Designing a minibinder against a metallo-beta-lactamase domain

The target is a metallo-beta-lactamase domain-containing protein from leotiomyceta, possibly a single domain of it: MATIPVTRLPNTSIAAMKCPPGTKMHILDLGTLQVDESWILRGANASALSNKNPKNKRRDLIDLSALIEYPGVGRTLFETECAENIDVEWGAPLTDIFPRTGYSECQKLPAAIEATGNHISDVKAVIMGHLHLDHAGGLEHFVGTNVPIYTHE

The starting binder has 63 residues: GPGPRSFTIDPDSDDPEDAAALAIAVRRLEAAAESDDGEFDADMTREEYEILARVARRVVDAR

In silico complex, binder last:
């Protein structure tokens, strides 16, 4: 088993970071969700003496992933999309709180990957920042495979 | 419906934010590859999040 050397870059300055030649990153638009901002912003919609009935405000959440072409290694995928059928996987009340507001066929993960000239089977690793419903649904495409899934605590 | 919306960043870009975004993503890839059990410390600073967010928004915006 061959191991490709990977050098950890210092986390002291963004300007000092470098990438191997041939590295590419594709930022994939995987659709949108919407949520009342009180779910994502502490204190949003909180009442005050001068505003006892604040109006709520809903915010768009953009589902993005990054597909990295790293020389000598297959493709790596950061943060997958929501599941393709959130009504089945999430169910109410989550789909009422986080409705999907934009999700075309080209925003489904396999299609978005193919648009970059790659194929979902090229993915050798998936890196998740958090295991949220809006980011973890795409993992269904890797069930039953040996693709390692790396997570951040 | 619109076609695929993606944005490609490579190391030859003259845009310093492109280079920074790519380097941030590669750092996370390298940290994950070095992890012992598939868990790693790759907390991003606020500046790093803001850079990634600005670059990634180009996917949605027409510019």
């Amino acid at each position: 088993m061959a191991t490709i050397p990977v050098t950890r870059l210092p986390n002291t300055s963004i300007a000092a970071m470098k990438c191997p030649p041939g590295t590419k990153m594709h930022i994939l638009d995987l659709g949108t969700l919407q949520v009342d901002e009180s779910w994502i912003l502490r204190g949003a919609n909180a009442s005050a003496l001068s505003n006892k009935n604040p109006k709520n405000k809903r915010r768009d959440l953009i589902d993005l992933s990054a597909l990295i072409e790293y020389p000598g290694v297959g493709r790596t995928l950061f943060e997958t999309e929501c599941a393709e059928n959130i009504d089945v996987e999430w169910g109410a009340p989550l789909t009422d709180i986080f409705p999907r507001t934009g999700y075309s066929e080209c925003q489904k993960l396999p299609a978005a990957i193919e648009a970059t000239g790659n194929h979902i089977s090229d993915v050798k690793a998936v890196i998740m920042g958090h295991l949220h419903l809006d980011h973890a649904g795409g993992l269904e495409h890797f069930v039953g495979t040996n693709v390692p899934i790396y997570t951040h605590e | 419906g619109p076609g695929p919306r993606s944005f490609t960043i490579d190391p030859d870009s003259d845009d310093p934010e492109d280079a920074a975004a790519l380097a941030i993503a590669v750092r996370r890839l390298e940290a994950a590859a070095e992890s012992d059990d598939g868990e790693f410390d790759a907390d991003m600073t606020r500046e790093e999040y803001e850079i990634l967010a600005r670059v990634a928004r180009r996917v949605v915006d027409a510019r």

The site centers on a target strand running from Met25 to Asp29, which pairs through backbone hydrogen bonds with binder residues 5 to 9. The binder's first helix covers a largely hydrophobic surface that includes target Met17, Cys19, Tyr70, Phe78 and Ile127. A binder loop meets target Tyr150 to Glu153, and the second helix reaches target Ile14, Ile27 and Ile62.

All structures and effects here come from computer prediction, and none has been confirmed by experiment. Each variant mutates the current lead, initially the starting binder, and is compared with it.

1. P4M/E47F comes out behind in the prediction. Binder Pro4, in a loop, lies against target Cys106, and Glu47, in the second helix, against target Ile14. Both replacements are hydrophobic, but the variant cannot be placed reliably, so their contacts and separate effects are unknown.

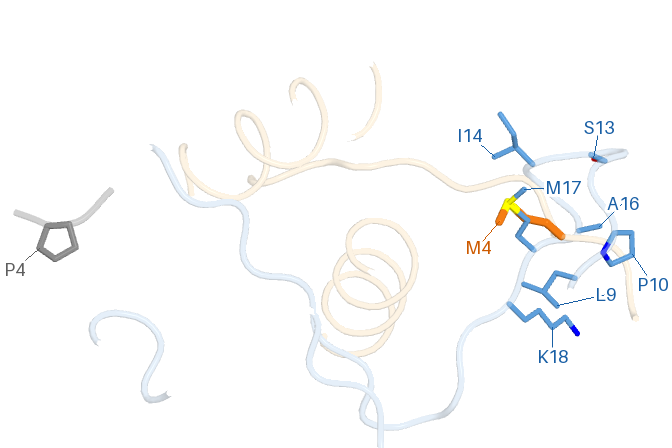
P4M laid onto the earlier pose near target Ile14 and Met17, with the old side chain gray, the new one orange and target residues blue. These views use one predicted model apiece and draw its polar contacts as dashes; only those that persist from model to model count as bonds in the text.

2. I24H/E30D/A31E/A32T, all in the first helix, is predicted to be harmful. In the current lead, Glu30 touches target Val6 and Ala32 meets target Ile127 and Tyr150, while the other two contribute little contact. No dependable pose emerges. Aspartate and threonine are poor helix formers, which may contribute.

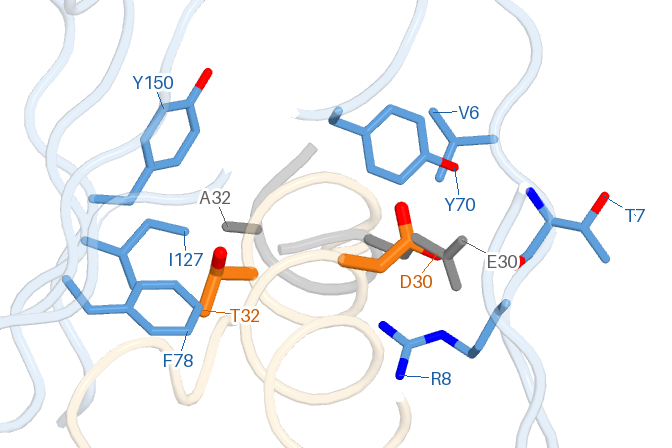
E30D and A32T laid onto the earlier pose, with target Val6, Ile127 and Tyr150.

3. A32F is predicted to be neutral. An aromatic ring might seem a good partner for target Ile127 and Tyr150, which the alanine touches, but the extra bulk brings no gain and its placement is uncertain. Ala32 stays.

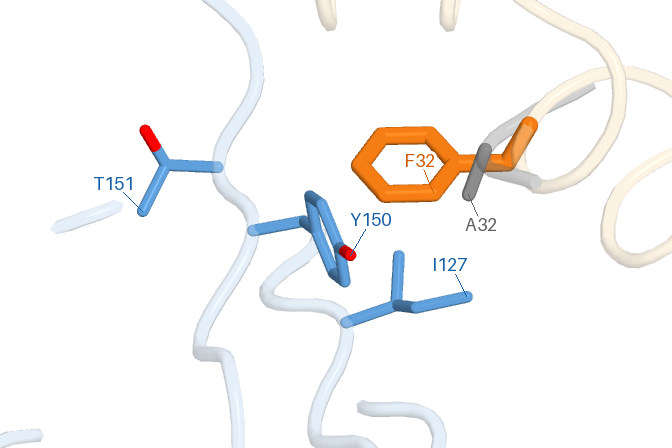
A32F beside target Ile127, Tyr150 and Thr151.

4. L22K falls behind in the prediction. Leu22, in the first helix, nestles against target Cys19, Thr23 and Met25. The lysine variant has no trustworthy pose, but a likely explanation is that this mostly nonpolar patch accommodates a charge poorly.

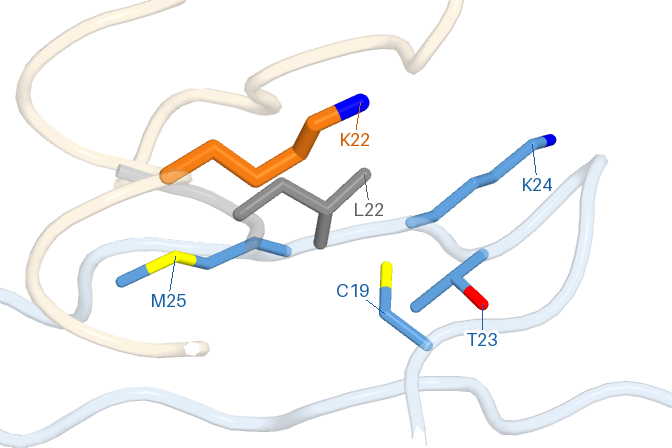
L22K with target Cys19, Thr23 and Met25.

5. A23S/F40M leaves the prediction about level and is not kept. Helix position 23 exchanges target Met17 for Lys18. In the loop, Met40 retains the phenylalanine's packing on target Ile127 and Tyr150 and its backbone hydrogen bond to target Thr151, suggesting that these contacts do not require a ring.

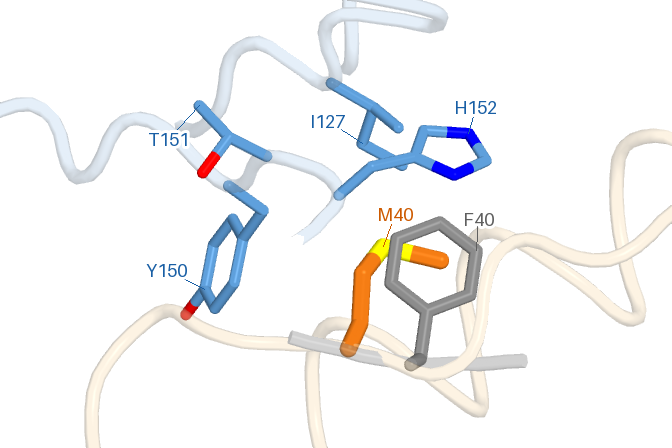
F40M with target Ile127, Tyr150 and Thr151.

6. A23K/E34A comes out ahead in the prediction and becomes the current lead. Lys23 rests on target Met17 as the alanine did, and its long aliphatic stem may suit that neighbor. Ala34, further along the helix, gives up a salt bridge to target Arg8 and only grazes target Thr7. These contacts do not clearly explain the gain, and neither mutation is tested alone.

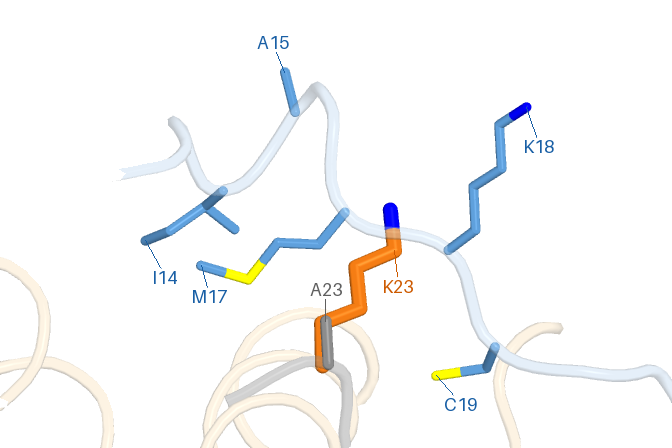
A23K with target Ile14, Met17 and Lys18.

7. R27F is predicted to be harmful. Arg27, in the first helix, lies along target Leu9 and Met17, yet a more hydrophobic residue leaves the complex without a well-defined pose. The position may need a flexible side chain with a polar tip.

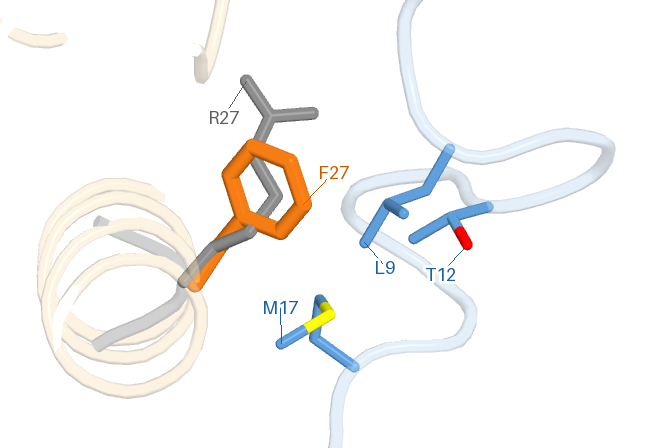
R27F with target Leu9, Thr12 and Met17.

8. R5K/K23Q comes out far behind in the prediction. Strand residue Arg5 only brushes target Ile27 and Asp29 in the current lead, while Lys23 leans on target Met17. Both swaps look mild, although the second removes a charge. With no reliable pose, the loss cannot be assigned to either.

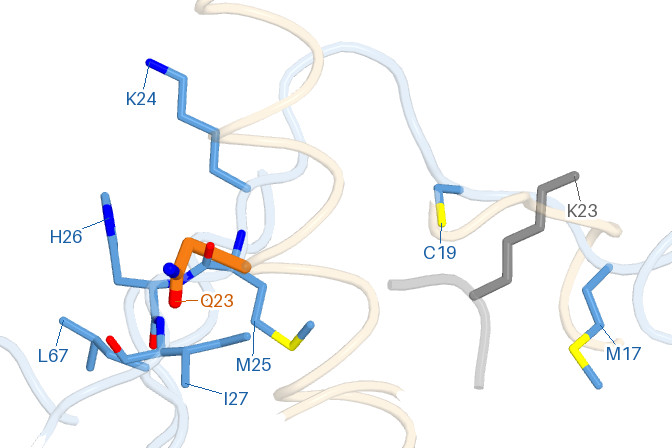
K23Q laid onto the earlier pose, with target Met17, Cys19 and Met25.

9. A32S is predicted to be helpful and is carried forward. Serine touches the same target residues as alanine, Ile127 and Tyr150. It adds a hydroxyl with little bulk, but no new hydrogen bond appears, so the contacts leave this benefit unexplained.

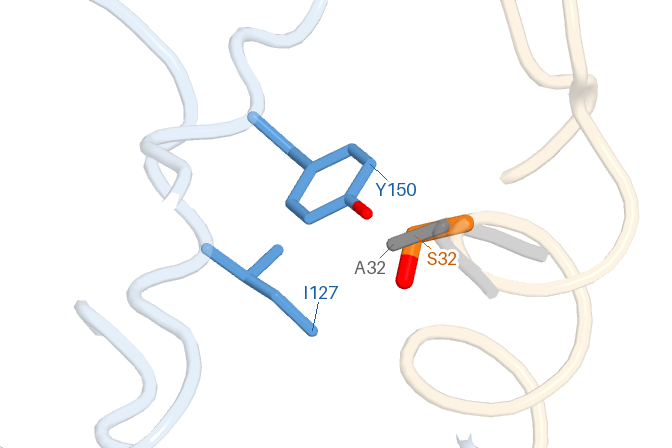
A32S beside target Ile127 and Tyr150.

10. S6W/D41F is predicted to be very harmful. Strand residue Ser6 skims target His26, Ile27, Leu28 and Thr116, and loop residue Asp41 has no consistent partner on the target. The two aromatic replacements yield no credible pose, and this variant alone cannot separate their effects.

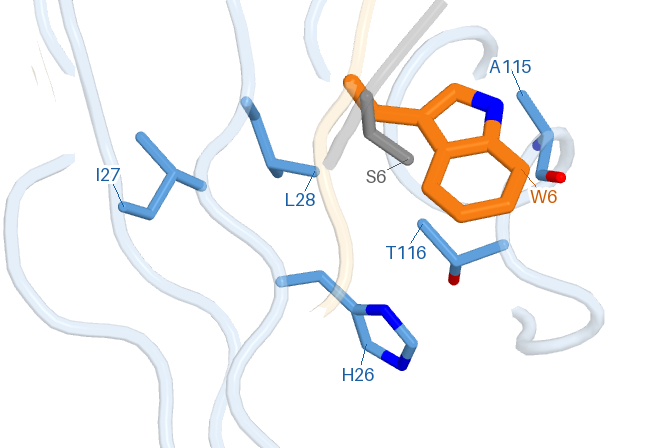
S6W with target His26, Leu28, Ala115 and Thr116.

11. D41F by itself also lands far behind in the prediction, again without a settled pose. It is therefore enough to account for the previous loss. Since Asp41 makes no lasting target contact, it may instead support the shape of the binder's loop or favor an exposed position.

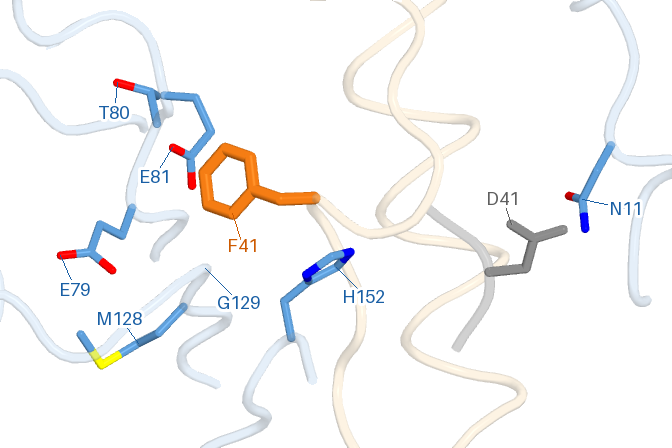
D41F laid onto the earlier pose, with target Glu79, Glu81 and His152.

12. R5H/S6W comes out ahead in the prediction, giving a new current lead. Arg5 touches target Cys106 beforehand. His5 keeps that contact, pairs its backbone with target Asp29, and makes further hydrogen bonds to target Asp29 and Gln107. Trp6 spreads over target Leu28, Ala115 and Thr116, a surface serine is too small to cover. Hydrogen bonding and nonpolar burial plausibly both help, though their shares are unknown.

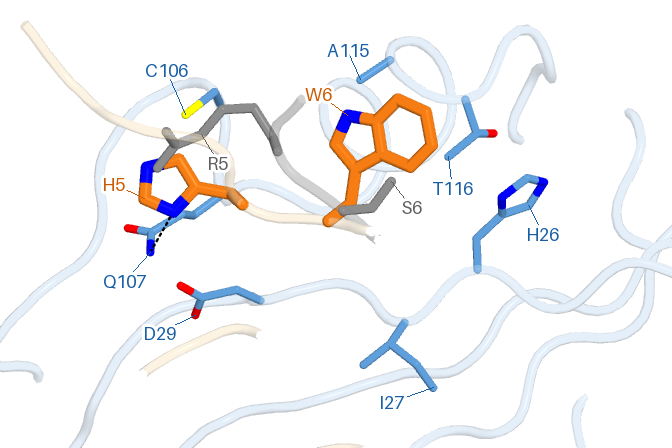
R5H and S6W with target Asp29, Gln107, Ala115 and Thr116.

13. F7L/L22I/K23I/A56S is predicted to be strongly harmful, and the binder shifts on the target. Leu7 keeps the backbone bond to target Ile27 but loses the packing against it, while Ser56 in the second helix now rests there. Ile22 still meets target Cys19 and Met25. Ile23 retains target Met17 but loses lysine's contact with target Ile14 and its hydrogen bond to the Met17 backbone. That lost bond, or two adjacent beta-branched residues in a helix, could contribute.

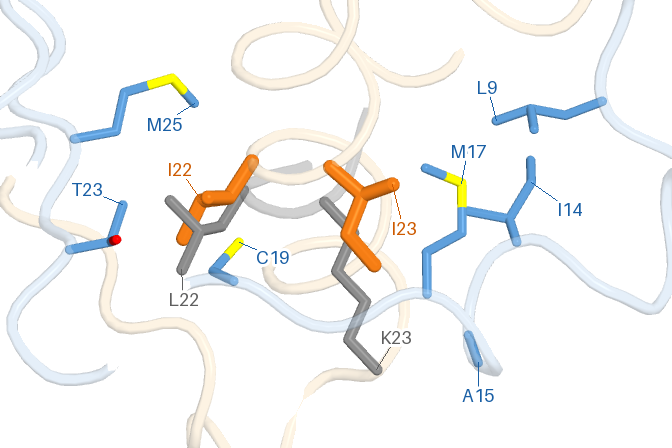
K23I and L22I with target Ile14, Met17, Cys19 and Met25.

14. F7L/P11V/E48N/Y49R trails by a wide margin in the prediction. In the current lead, Phe7 pairs with target Ile27 and loop residue Pro11 touches target Thr23. In the second helix, Glu48 grazes target Ile14 and Tyr49 lies on target Leu131. A charge beside that leucine may be costly, but the uncertain pose prevents singling out a cause.

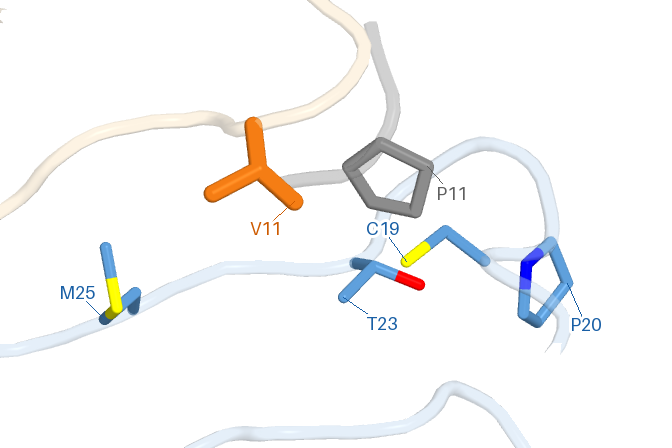
P11V with target Cys19, Pro20, Thr23 and Met25.

15. L22E/R28I/R46L/A53W is predicted to do substantial harm, and its binding geometry is unresolved. Leu22 covers target Cys19 and Met25, Arg28 lies on target Phe78, and second-helix residues Arg46 and Ala53 make little or no contact. As with L22K, a charge enters a nonpolar patch, though the other mutations may also matter.

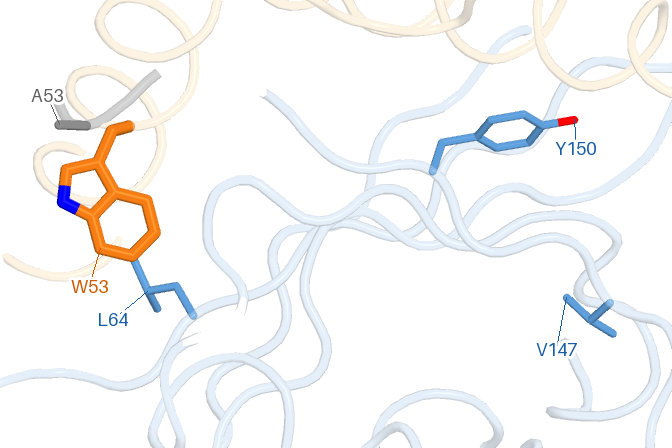
A53W with target Leu64, Val147 and Tyr150.

16. F7L/A25L finishes far behind in the prediction. Leu7 preserves both the backbone bond and the packing with target Ile27. In the first helix, Leu25 adds target Phe78 to the alanine's contact with target Met25. However, the binder moves, and its Leu22 loses target Cys19. The larger residue at 25 may wedge the helix out of place.

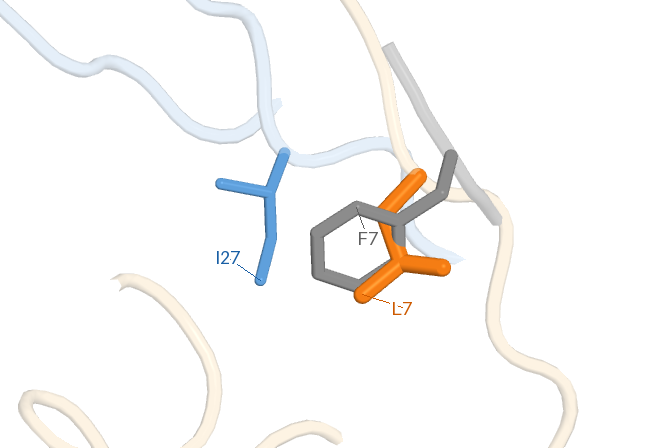
F7L beside target Ile27.

17. F7L/P11D/A33L/R57Q is predicted to be helpful, and all four mutations join the current lead. Leu7 holds the same contacts with target Ile27 as phenylalanine, so it is compatible with a gain despite its earlier appearances. Where Pro11 only touched target Thr23, Asp11 also touches target Pro21 and hydrogen bonds to the backbones of target Gly22 and Thr23. Unlike proline, it has a backbone NH to donate, which may help extend the strand pairing. Leu33 reaches target Val73, a hydrophobic contact alanine lacked, while position 57 stays off the interface. No mutation can be credited alone.

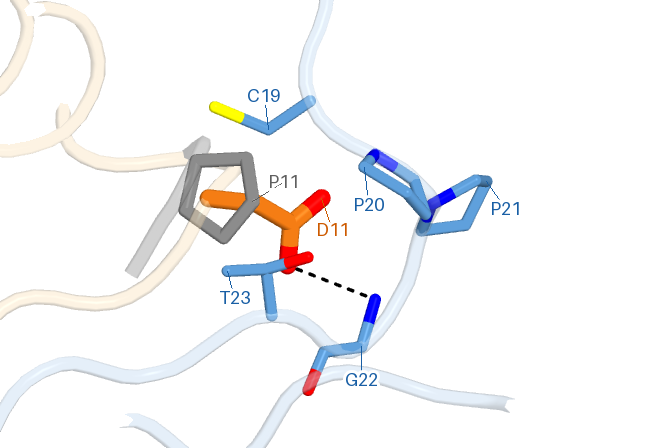
P11D with target Pro21, Gly22 and Thr23.

18. E39A is predicted to be harmless but brings no gain, so Glu39 stays. Neither side chain at this loop position keeps a contact with the target, which fits the indifference to its charge.

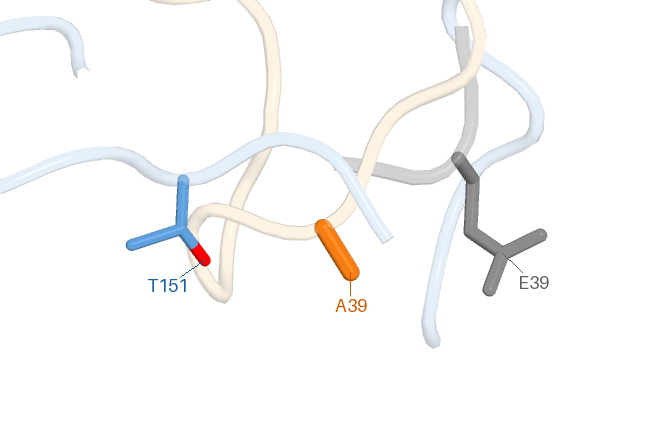
E39A near target Thr151, with the old binder laid onto the new pose.

The best design is variant 17, which carries R5H/S6W/F7L/P11D/A23K/A32S/A33L/E34A/R57Q. It comes out far ahead of the start in the prediction, and its interface is modelled with confidence.

Its sequence is: GPGPHWLTIDDDSDDPEDAAALKIAVRRLEASLASDDGEFDADMTREEYEILARVAQRVVDAR

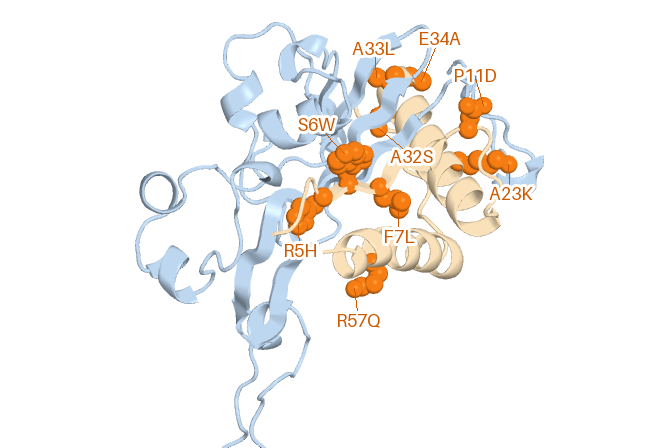
The whole final complex, with the target pale blue, the binder pale orange and side chains that differ from the start as orange spheres.

The predictions favor a binder strand paired with target Thr23, Met25, Ile27 and Asp29. Along it, the favored combination is a hydrogen-bonding histidine at 5, a large aromatic at 6 over target Leu28 and Ala115, a hydrophobic residue at 7, and aspartate at 11. Most of these arrived in groups, so their individual value remains an inference.

In the first helix, the models favor hydrophobic residues at 22, 26, 29 and 33, covering target Cys19, Met25, Tyr70, Phe78 and Val73, with a small alanine at 25 and serine at 32. Long, basic side chains at 23 and 27 lie on target Ile14 and Met17 while hydrogen bonding to the target backbone. Toward the binder's end, Tyr49, Val59 and Val60 add nonpolar contacts, and Arg63 forms a salt bridge with target Asp29.

The clearest things to avoid are lysine at 22 and phenylalanine at 27 or 41, each predicted to be harmful alone. Glutamate at 22, extra bulk at 25, and glutamine or isoleucine at 23 are also suspect, though tested only alongside other mutations.